# Substitutions in a nanobody against an Arenimonas cupin

The target is a cupin domain-containing protein from unclassified Arenimonas.

Target sequence: MSRLRRLDYASTPHEPYEVAPEKMRAGSPKQILSNHFSNAAGNFHSGFWEAEPGIWQVNYTEFEYCEILQGVIVMTEDGGEAQTVRAGDRFTLEPGYRGTWEVREYARKVYVIYEP

Starting nanobody sequence: QVQLVESGGGLVQAGGSLRLSCAVSGRSVSSYAMGWFRQAPGKEREFVATIRSYLDAALYADSVKGRFTISRDTAKNMVFLQMNSLKIEDTALYYCAVGRRSLLSGPSRPEAYDYWGQGTQVTVSS

Folding the sequences together gives this model.
């Protein structure tokens, strides 16, 4: 069995989901998780995320590496400055991150998630 | 030791509302996927709703979308199922369950959940 797993959007199952209503701030954006791989322990994942325009609150208990493939997202951490990310931008998020995300243009990203 | 205790079930008229609660110990509801399932007599256990730690991503069975809402209170370590516009078909024993971590894959499958409550009965009358 190969231990190399290609990350391919088209072949990954696409799961539409809803953000909890109490976290929504504006719009009713459709959001999709396209999870590619999860290890047996369930604490390491890779896949794709995408969303239509909207504004909602996020709270992280995970580490996440993100690479933006498409779109424009304005990320405002609680107590911090707004930062805009676009295609080609790469960043990490750490447990305890809290903020508000505004998707201004349909966005898609690759993620790698580790849950300590 | 992981324990889940459901409450809030009962008899309600069609069109009415109920709020189910699940008190969880031994696992943080903020770090693990939490789900609700139901089982009517003579039927298989059916997925109702789940909420995952990642992005607070909620998923609902088609039969309950728009009527039921899953939520959690992380300070009290509780999970809730708000059930509105109840139908006779919603009559079942409702189970709260804890999944492995965030369950980014397969959150609607009962096999993904390691710990289960004893259930609370919801009966919808005409």
């Amino acid at each position: 069995m190969s231990r190399l797993r290609r990350l391919d959007y088209a072949s990954t199952p696409h799961e539409p989901y809803e953000v909890a209503p109490e976290k929504m701030r504006a719009g009713s954006p459709k959001q999709i998780l396209s999870n590619h791989f999860s290890n047996a322990a369930g604490n390491f994942h890779s896949g794709f995320w995408e969303a239509e325009p909207g504004i909602w609150q996020v709270n992280y208990t995970e580490f996440e590496y993100c690479e933006i493939l498409q779109g424009v997202i304005v990320m405002t951490e609680d107590g911090g400055e707004a930062q805009t990310v676009r295609a080609g931008d790469r960043f990490t998020l750490e447990p305890g991150y809290r903020g508000t995300w505004e998707v201004r243009e349909y966005a898609r990203k690759v993620y790698v998630i580790y849950e300590p | 030791q992981v324990q889940l205790v459901e409450s809030g079930g009962g008899l309600v008229q069609a069109g009415g509302s109920l709020r189910l609660s699940c008190a969880v110990s031994g696992r943080s509801v903020s770090s693990y996927a939490m789900g609700w399932f139901r089982q009517a007599p003579g039927k298989e256990r059916e997925f109702v709703a789940t909420i995952r730690s990642y992005l607070d991503a909620a998923l609902y069975a088609d039969s309950v979308k728009g009527r039921f809402t899953i939520s959690r209170d992380t300070a009290k370590n509780m999970v809730f199922l708000q059930m509105n516009s109840l139908k006779i078909e919603d009559t079942a024993l409702y189970y709260c369950a804890v999944g492995r971590r965030s369950l980014l894959s397969g959150p609607s499958r009962p096999e993904a959940y390691d710990y289960w409550g004893q259930g609370t009965q919801v009966t919808v009358s005409s």

Every structure and every effect on binding described here comes from computation rather than experiment.

## Asp56→Trp

Q: What does Asp56→Trp do in the binder's CDR2 loop?

A: Predicted affinity decreases. Tryptophan lies against target Ala20, Glu22 and Lys23 and adds a backbone hydrogen bond, but this apparently cannot replace the aspartate's salt bridge to Lys23. The starting design stays.

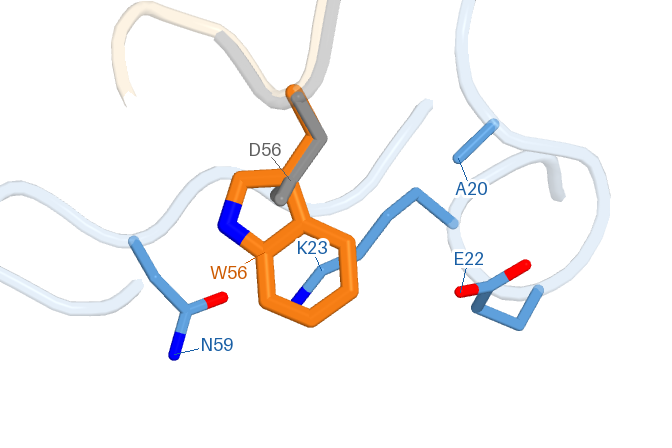
Asp56→Trp, with the old side chain in gray, the new one in orange, and target Ala20, Glu22 and Lys23 in blue. Throughout, dashed lines are the polar contacts of just the one model drawn; some don't hold up in repeat predictions, and the text doesn't count them.

## Arg101→Ile/Ser105→Asp

Q: How does Arg101→Ile/Ser105→Asp fare in CDR3?

A: This candidate is far less likely to bind, by the model. Arg101 originally meets target Gly42 and Glu115 and hydrogen-bonds to the Pro116 backbone, while binder Ser105 makes only glancing contact. Losing the arginine is a plausible cause, but the new complex is too uncertain to tell.

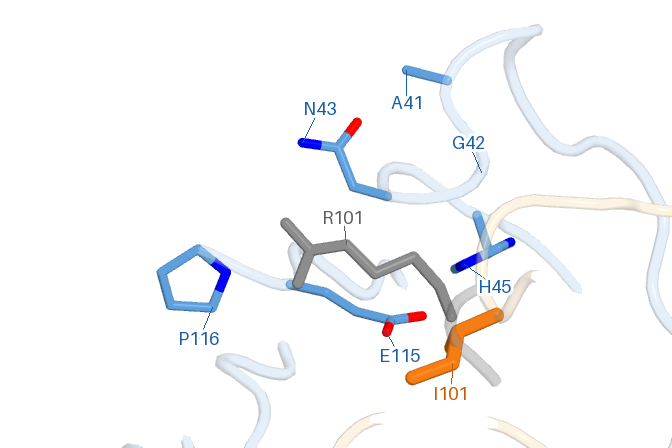
Arg101→Ile, laid onto the earlier pose, near target Gly42, Glu115 and Pro116.

## Ser53→Ile/Leu59→Ile

Q: What follows from Ser53→Ile/Leu59→Ile in CDR2?

A: Predicted affinity drops sharply, and the binder cannot be placed reliably. Isoleucine lacks the hydroxyl with which Ser53 bonds to target Glu62, and its branching may also disturb the fit of position 59 against target Glu15.

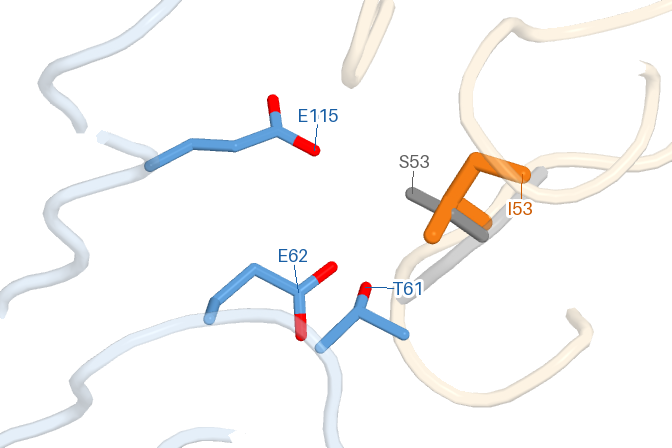
Ser53→Ile beside target Thr61, Glu62 and Glu115.

## Ala58→Tyr/Leu104→Asn

Q: Where does Ala58→Tyr/Leu104→Asn, spanning CDR2 and CDR3, lead?

A: Predicted affinity is about unchanged, so the starting design stays. Tyr58 keeps the backbone hydrogen bond to target Glu18 and adds contact from Glu18 to Pro21, while Asn104 gives up leucine's contacts with target Asn35 and His45. Gain and loss may cancel, though the binder also shifts.

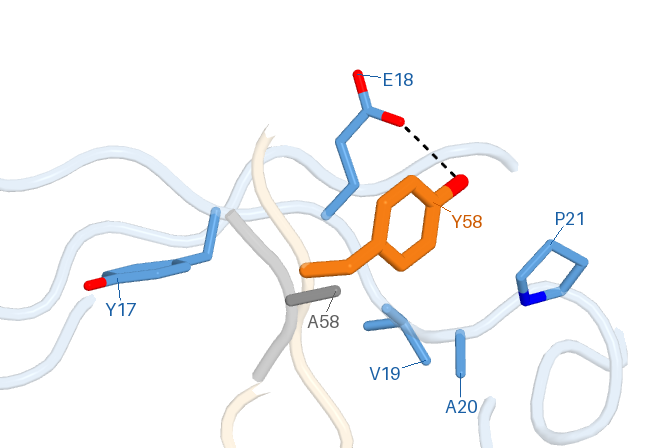
Ala58→Tyr along target Tyr17 to Pro21.

## Tyr54→Arg/Asp56→Glu

Q: Suppose CDR2 carries Tyr54→Arg/Asp56→Glu?

A: The pair is expected to reduce affinity greatly, and no dependable complex emerges. Tyr54 normally nestles among target Leu33, Tyr60 and Ile113 and hydrogen-bonds to Glu64. Arginine probably suits that partly nonpolar site poorly, although the longer acid at binder position 56 may contribute.

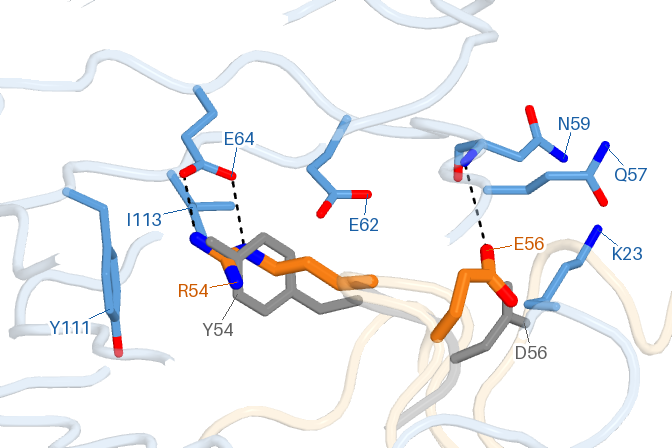
Tyr54→Arg/Asp56→Glu with target Lys23, Glu62, Glu64 and Ile113.

## Leu55→Val/Ala57→Pro

Q: And Leu55→Val/Ala57→Pro, in the same loop?

A: The candidate is predicted to bind much more weakly, with its position unresolved. Valine may fall short of target Trp49 and Tyr60, which leucine reaches, and proline may distort the loop where alanine meets target Tyr17.

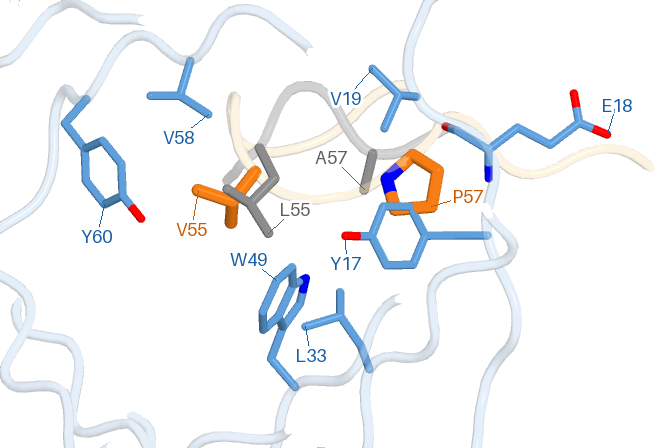
Leu55→Val/Ala57→Pro, laid onto the earlier pose, with target Tyr17, Trp49 and Tyr60.

## Tyr54→Asn

Q: What does Tyr54→Asn do by itself?

A: Binding becomes far less likely, by the model, and no clear arrangement is found. This isolates the tyrosine's importance. Asparagine can form hydrogen bonds, but is presumably too small and polar to fill the ring's place beside target Leu33, Tyr60 and Ile113.

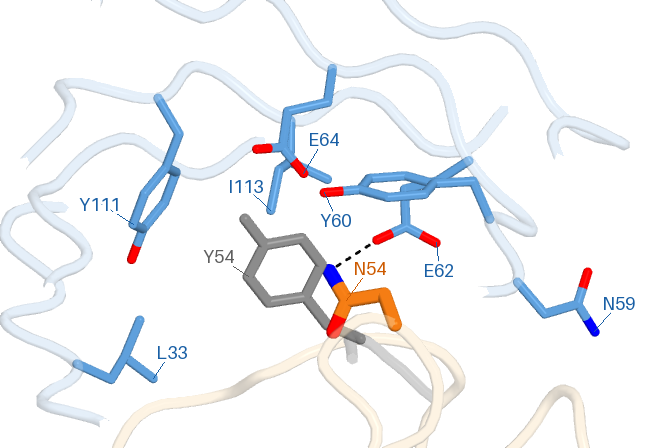
Tyr54→Asn among target Leu33, Tyr60, Glu64 and Ile113.

## Ser31→Asp/Ser53→Phe

Q: What comes of Ser31→Asp/Ser53→Phe, in CDR1 and CDR2?

A: Predicted affinity falls steeply, leaving the new contacts unknown. Phenylalanine cannot reproduce serine's hydrogen bond to target Glu62 and may crowd it. Binder Ser31 only grazes target Thr61, but an acid there could be repelled by nearby glutamates.

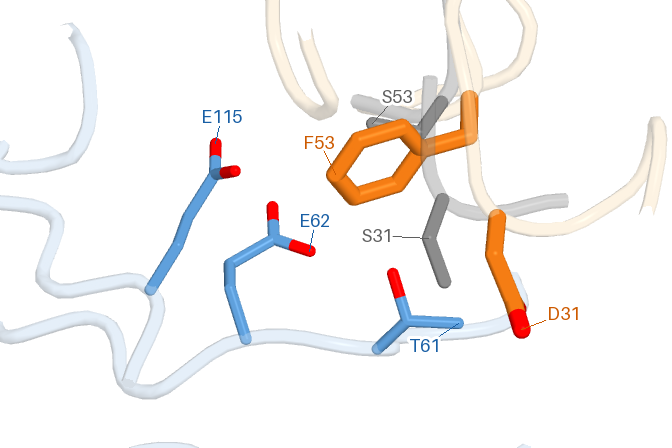
Ser31→Asp/Ser53→Phe near target Thr61, Glu62 and Glu115.

## Ser31→Lys/Pro107→Arg

Q: How does positive charge in CDR1 and CDR3, from Ser31→Lys/Pro107→Arg, play out?

A: It is predicted to destabilize the complex. Lys31 still only brushes target Thr61, and Arg107 finds no lasting partner. The cost may be indirect, since binder Asp56 loses its salt bridge and Tyr54 its backbone bond to target Glu62.

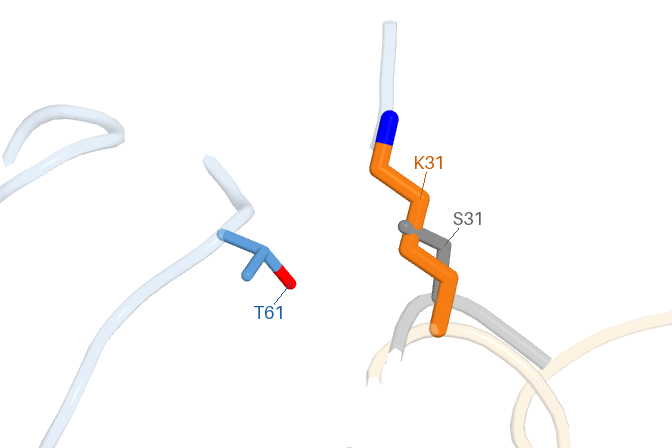
Ser31→Lys beside target Thr61.

## Ser105→Glu

Q: Still working from the starting design, what does Ser105→Glu do in CDR3?

A: The candidate is predicted to bind more tightly and becomes the best design so far. Serine hardly reaches target Asn35 and Ser38, whereas glutamate rests against Ser38. No salt bridge appears, so the gain may reflect a better fit.

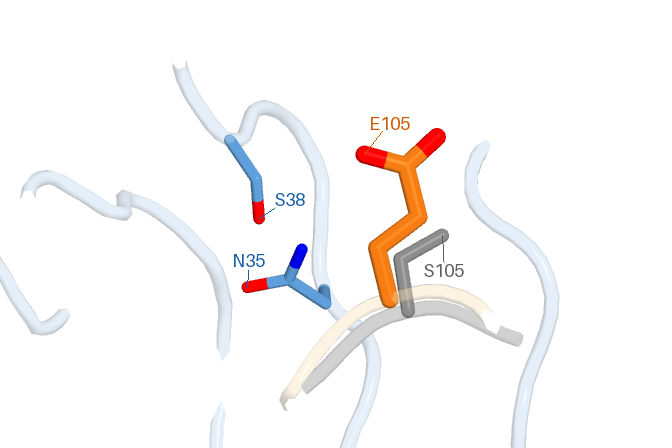
Ser105→Glu with target Asn35 and Ser38.

## Ala57→Arg/Leu59→Arg

Q: With Glu105 carried forward, what about Ala57→Arg/Leu59→Arg in CDR2?

A: Expected affinity is greatly reduced, and the binder has no trustworthy placement. Alanine and leucine lie against target Tyr17 and Glu15, respectively. Despite the nearby acids, two long, charged side chains probably fit badly here.

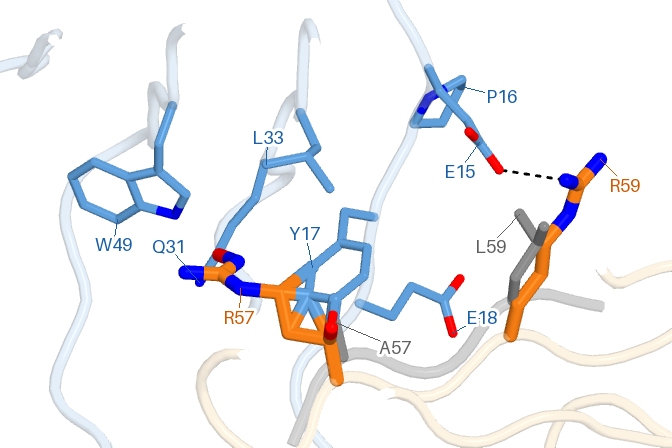
Ala57→Arg/Leu59→Arg near target Glu15, Tyr17 and Glu18.

## Ser31→Tyr/Leu104→Ile

Q: How does Ser31→Tyr/Leu104→Ile compare with the best design so far?

A: It is predicted to bind more weakly. Tyr31 gains contact with target Thr61, but Ile104 loses target Tyr111 while keeping Asn35 and His45. Binder Tyr54 also loses contacts with target Tyr60 and Lys109, so leucine's shape may help seat both loops.

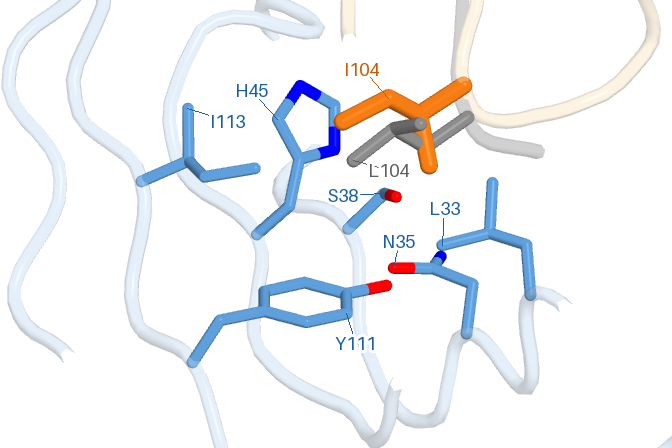
Leu104→Ile among target Asn35, His45 and Tyr111.

## Ser31→Ile/Ala58→Pro

Q: What is the effect of Ser31→Ile/Ala58→Pro?

A: By the model, binding is much less likely, and the geometry is uncertain. Proline has no backbone NH and could disrupt the backbone pairing with target Glu18. That seems a likelier cause than peripheral binder position 31, though neither substitution is tested alone.

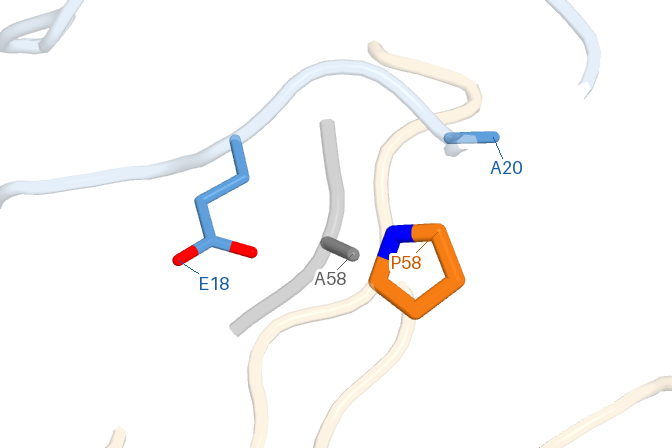
Ala58→Pro opposite target Glu18 and Ala20.

## Ala58→Leu/Ser108→Arg

Q: What happens with Ala58→Leu/Ser108→Arg, in CDR2 and CDR3?

A: Predicted affinity increases, and both substitutions are carried forward. Leu58 preserves the backbone bond and adds side-chain contact with target Glu18, Val19 and Ala20. Binder position 108 has no stable target contact before or after, which points toward leucine, although arginine could act indirectly.

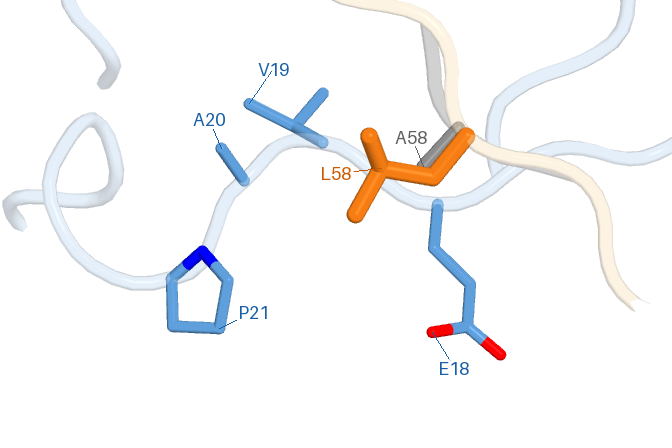
Ala58→Leu along target Glu18 to Pro21.

## Ser53→Leu/Glu105→Arg

Q: Where does Ser53→Leu/Glu105→Arg take this design?

A: The pair is predicted to destabilize the complex severely. Arg105 keeps contact with target Ser38 and bonds to the Asn39 backbone, but Leu53 forfeits the hydrogen bond to target Glu62, and binder Leu55 leaves target Trp49. A poorly seated CDR2 may be responsible.

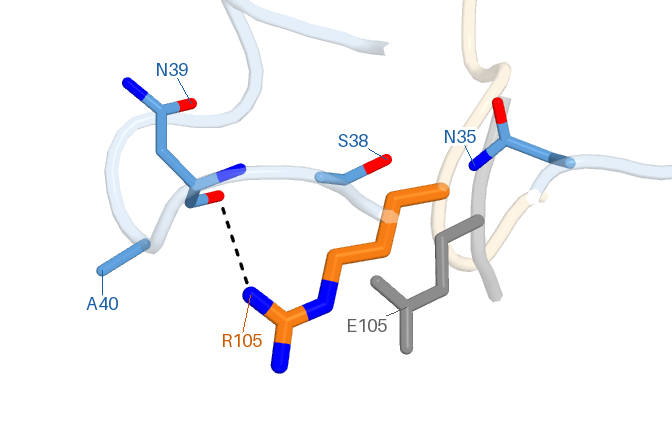
Glu105→Arg beside target Ser38 and Asn39.

## Arg101→Gly

Q: What does Arg101→Gly do in CDR3?

A: It is expected to reduce affinity. Glycine makes a backbone hydrogen bond to target Glu115, but the arginine's contacts with Gly42, Asn43 and Pro116 vanish. The long side chain evidently helps span this patch.

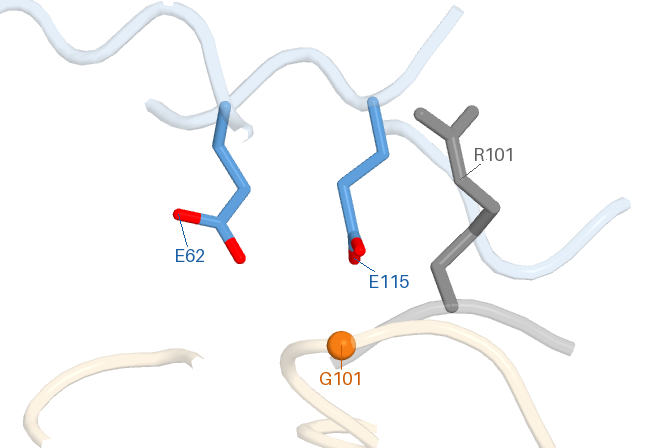
Arg101→Gly, with the old binder laid onto the new pose, near target Glu62 and Glu115.

## Leu58→Met/Ser102→Asp

Q: How does Leu58→Met/Ser102→Asp, in CDR2 and CDR3, turn out?

A: It is predicted to stabilize the complex and becomes the best design so far. Met58 retains leucine's contacts. Asp102 trades hydrogen bonds to target Glu115 for a backbone bond to Gly42, yet sits near the like-charged Glu62. Binder Ser53, Tyr54 and Leu55 gain contacts while others are lost, so the contacts offer no clear explanation.

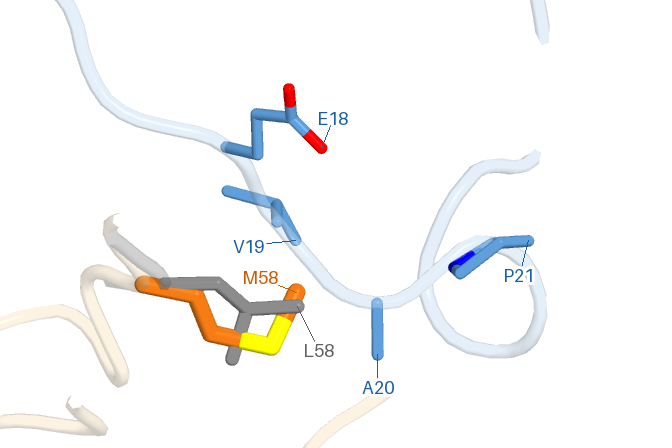
Leu58→Met along target Glu18 to Pro21.

## Ser53→Lys/Arg100→Lys

Q: What results from Ser53→Lys/Arg100→Lys, in CDR2 and CDR3?

A: Predicted affinity decreases greatly. Lys53 forms salt bridges with target Glu62 and Glu115, but binder Tyr54 loses contacts with target Tyr60, Glu62 and Lys109. Lys100 also gives up arginine's hold on target Ala40 and Ala41. The new salt bridges apparently cannot make up for these losses.

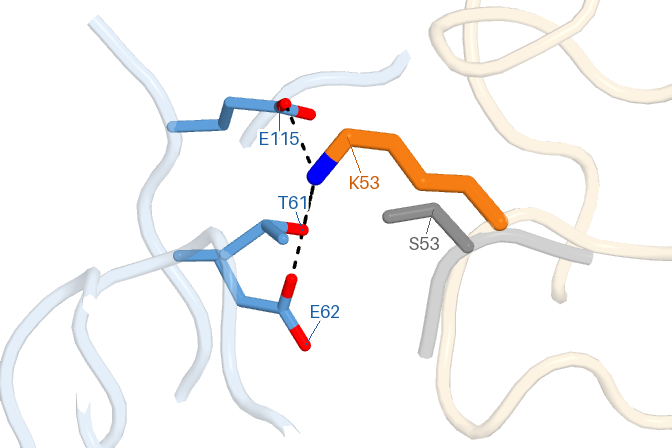
Ser53→Lys with target Thr61, Glu62 and Glu115.

## What this target wants from a binder

The best design overall carries Ala58→Met/Ser102→Asp/Ser105→Glu/Ser108→Arg. It is predicted to bind much more tightly than the start, through a confidently modelled interface.

Final sequence: QVQLVESGGGLVQAGGSLRLSCAVSGRSVSSYAMGWFRQAPGKEREFVATIRSYLDAMLYADSVKGRFTISRDTAKNMVFLQMNSLKIEDTALYYCAVGRRDLLEGPRRPEAYDYWGQGTQVTVSS

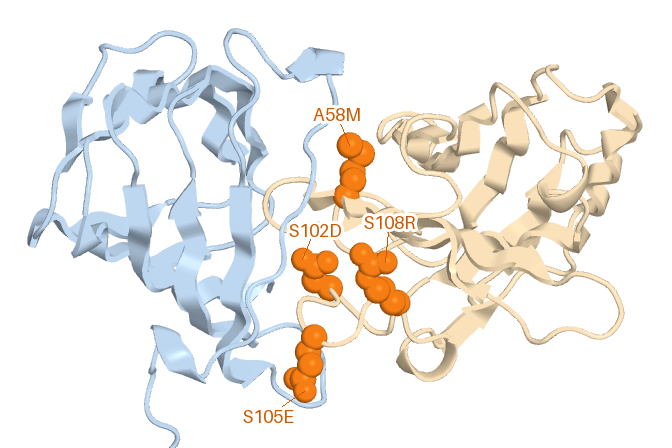
The final complex, with the target in pale blue, the binder in pale orange and the substituted side chains as orange spheres.

The predictions favor an interface centered on the binder's CDR2. Aromatic Tyr54 fills the site around target Leu33, Tyr60 and Ile113. Beside it, small, polar Ser53 bonds to target Glu62, while binder Arg52 and Asp56 pair with target Glu15 and Lys23. Nonpolar Leu55, Ala57 and Leu59 on the binder cover target Tyr17. Position 58 appears to suit leucine or methionine, with its backbone paired to target Glu18.

In CDR3, the predictions favor arginine at 101, glutamate at 105, and probably arginine at 100 and leucine at 104. Asp102 and Arg108 arrive alongside substitutions at 58, so their individual worth is unknown.

The predictions argue against replacing Tyr54, removing the acid at 56 or stripping the side chain from 101. On the evidence of paired substitutions, they also disfavor enlarging Ser53, placing proline at 57 or 58, and adding arginines at 57 and 59, however acidic the neighboring target surface looks.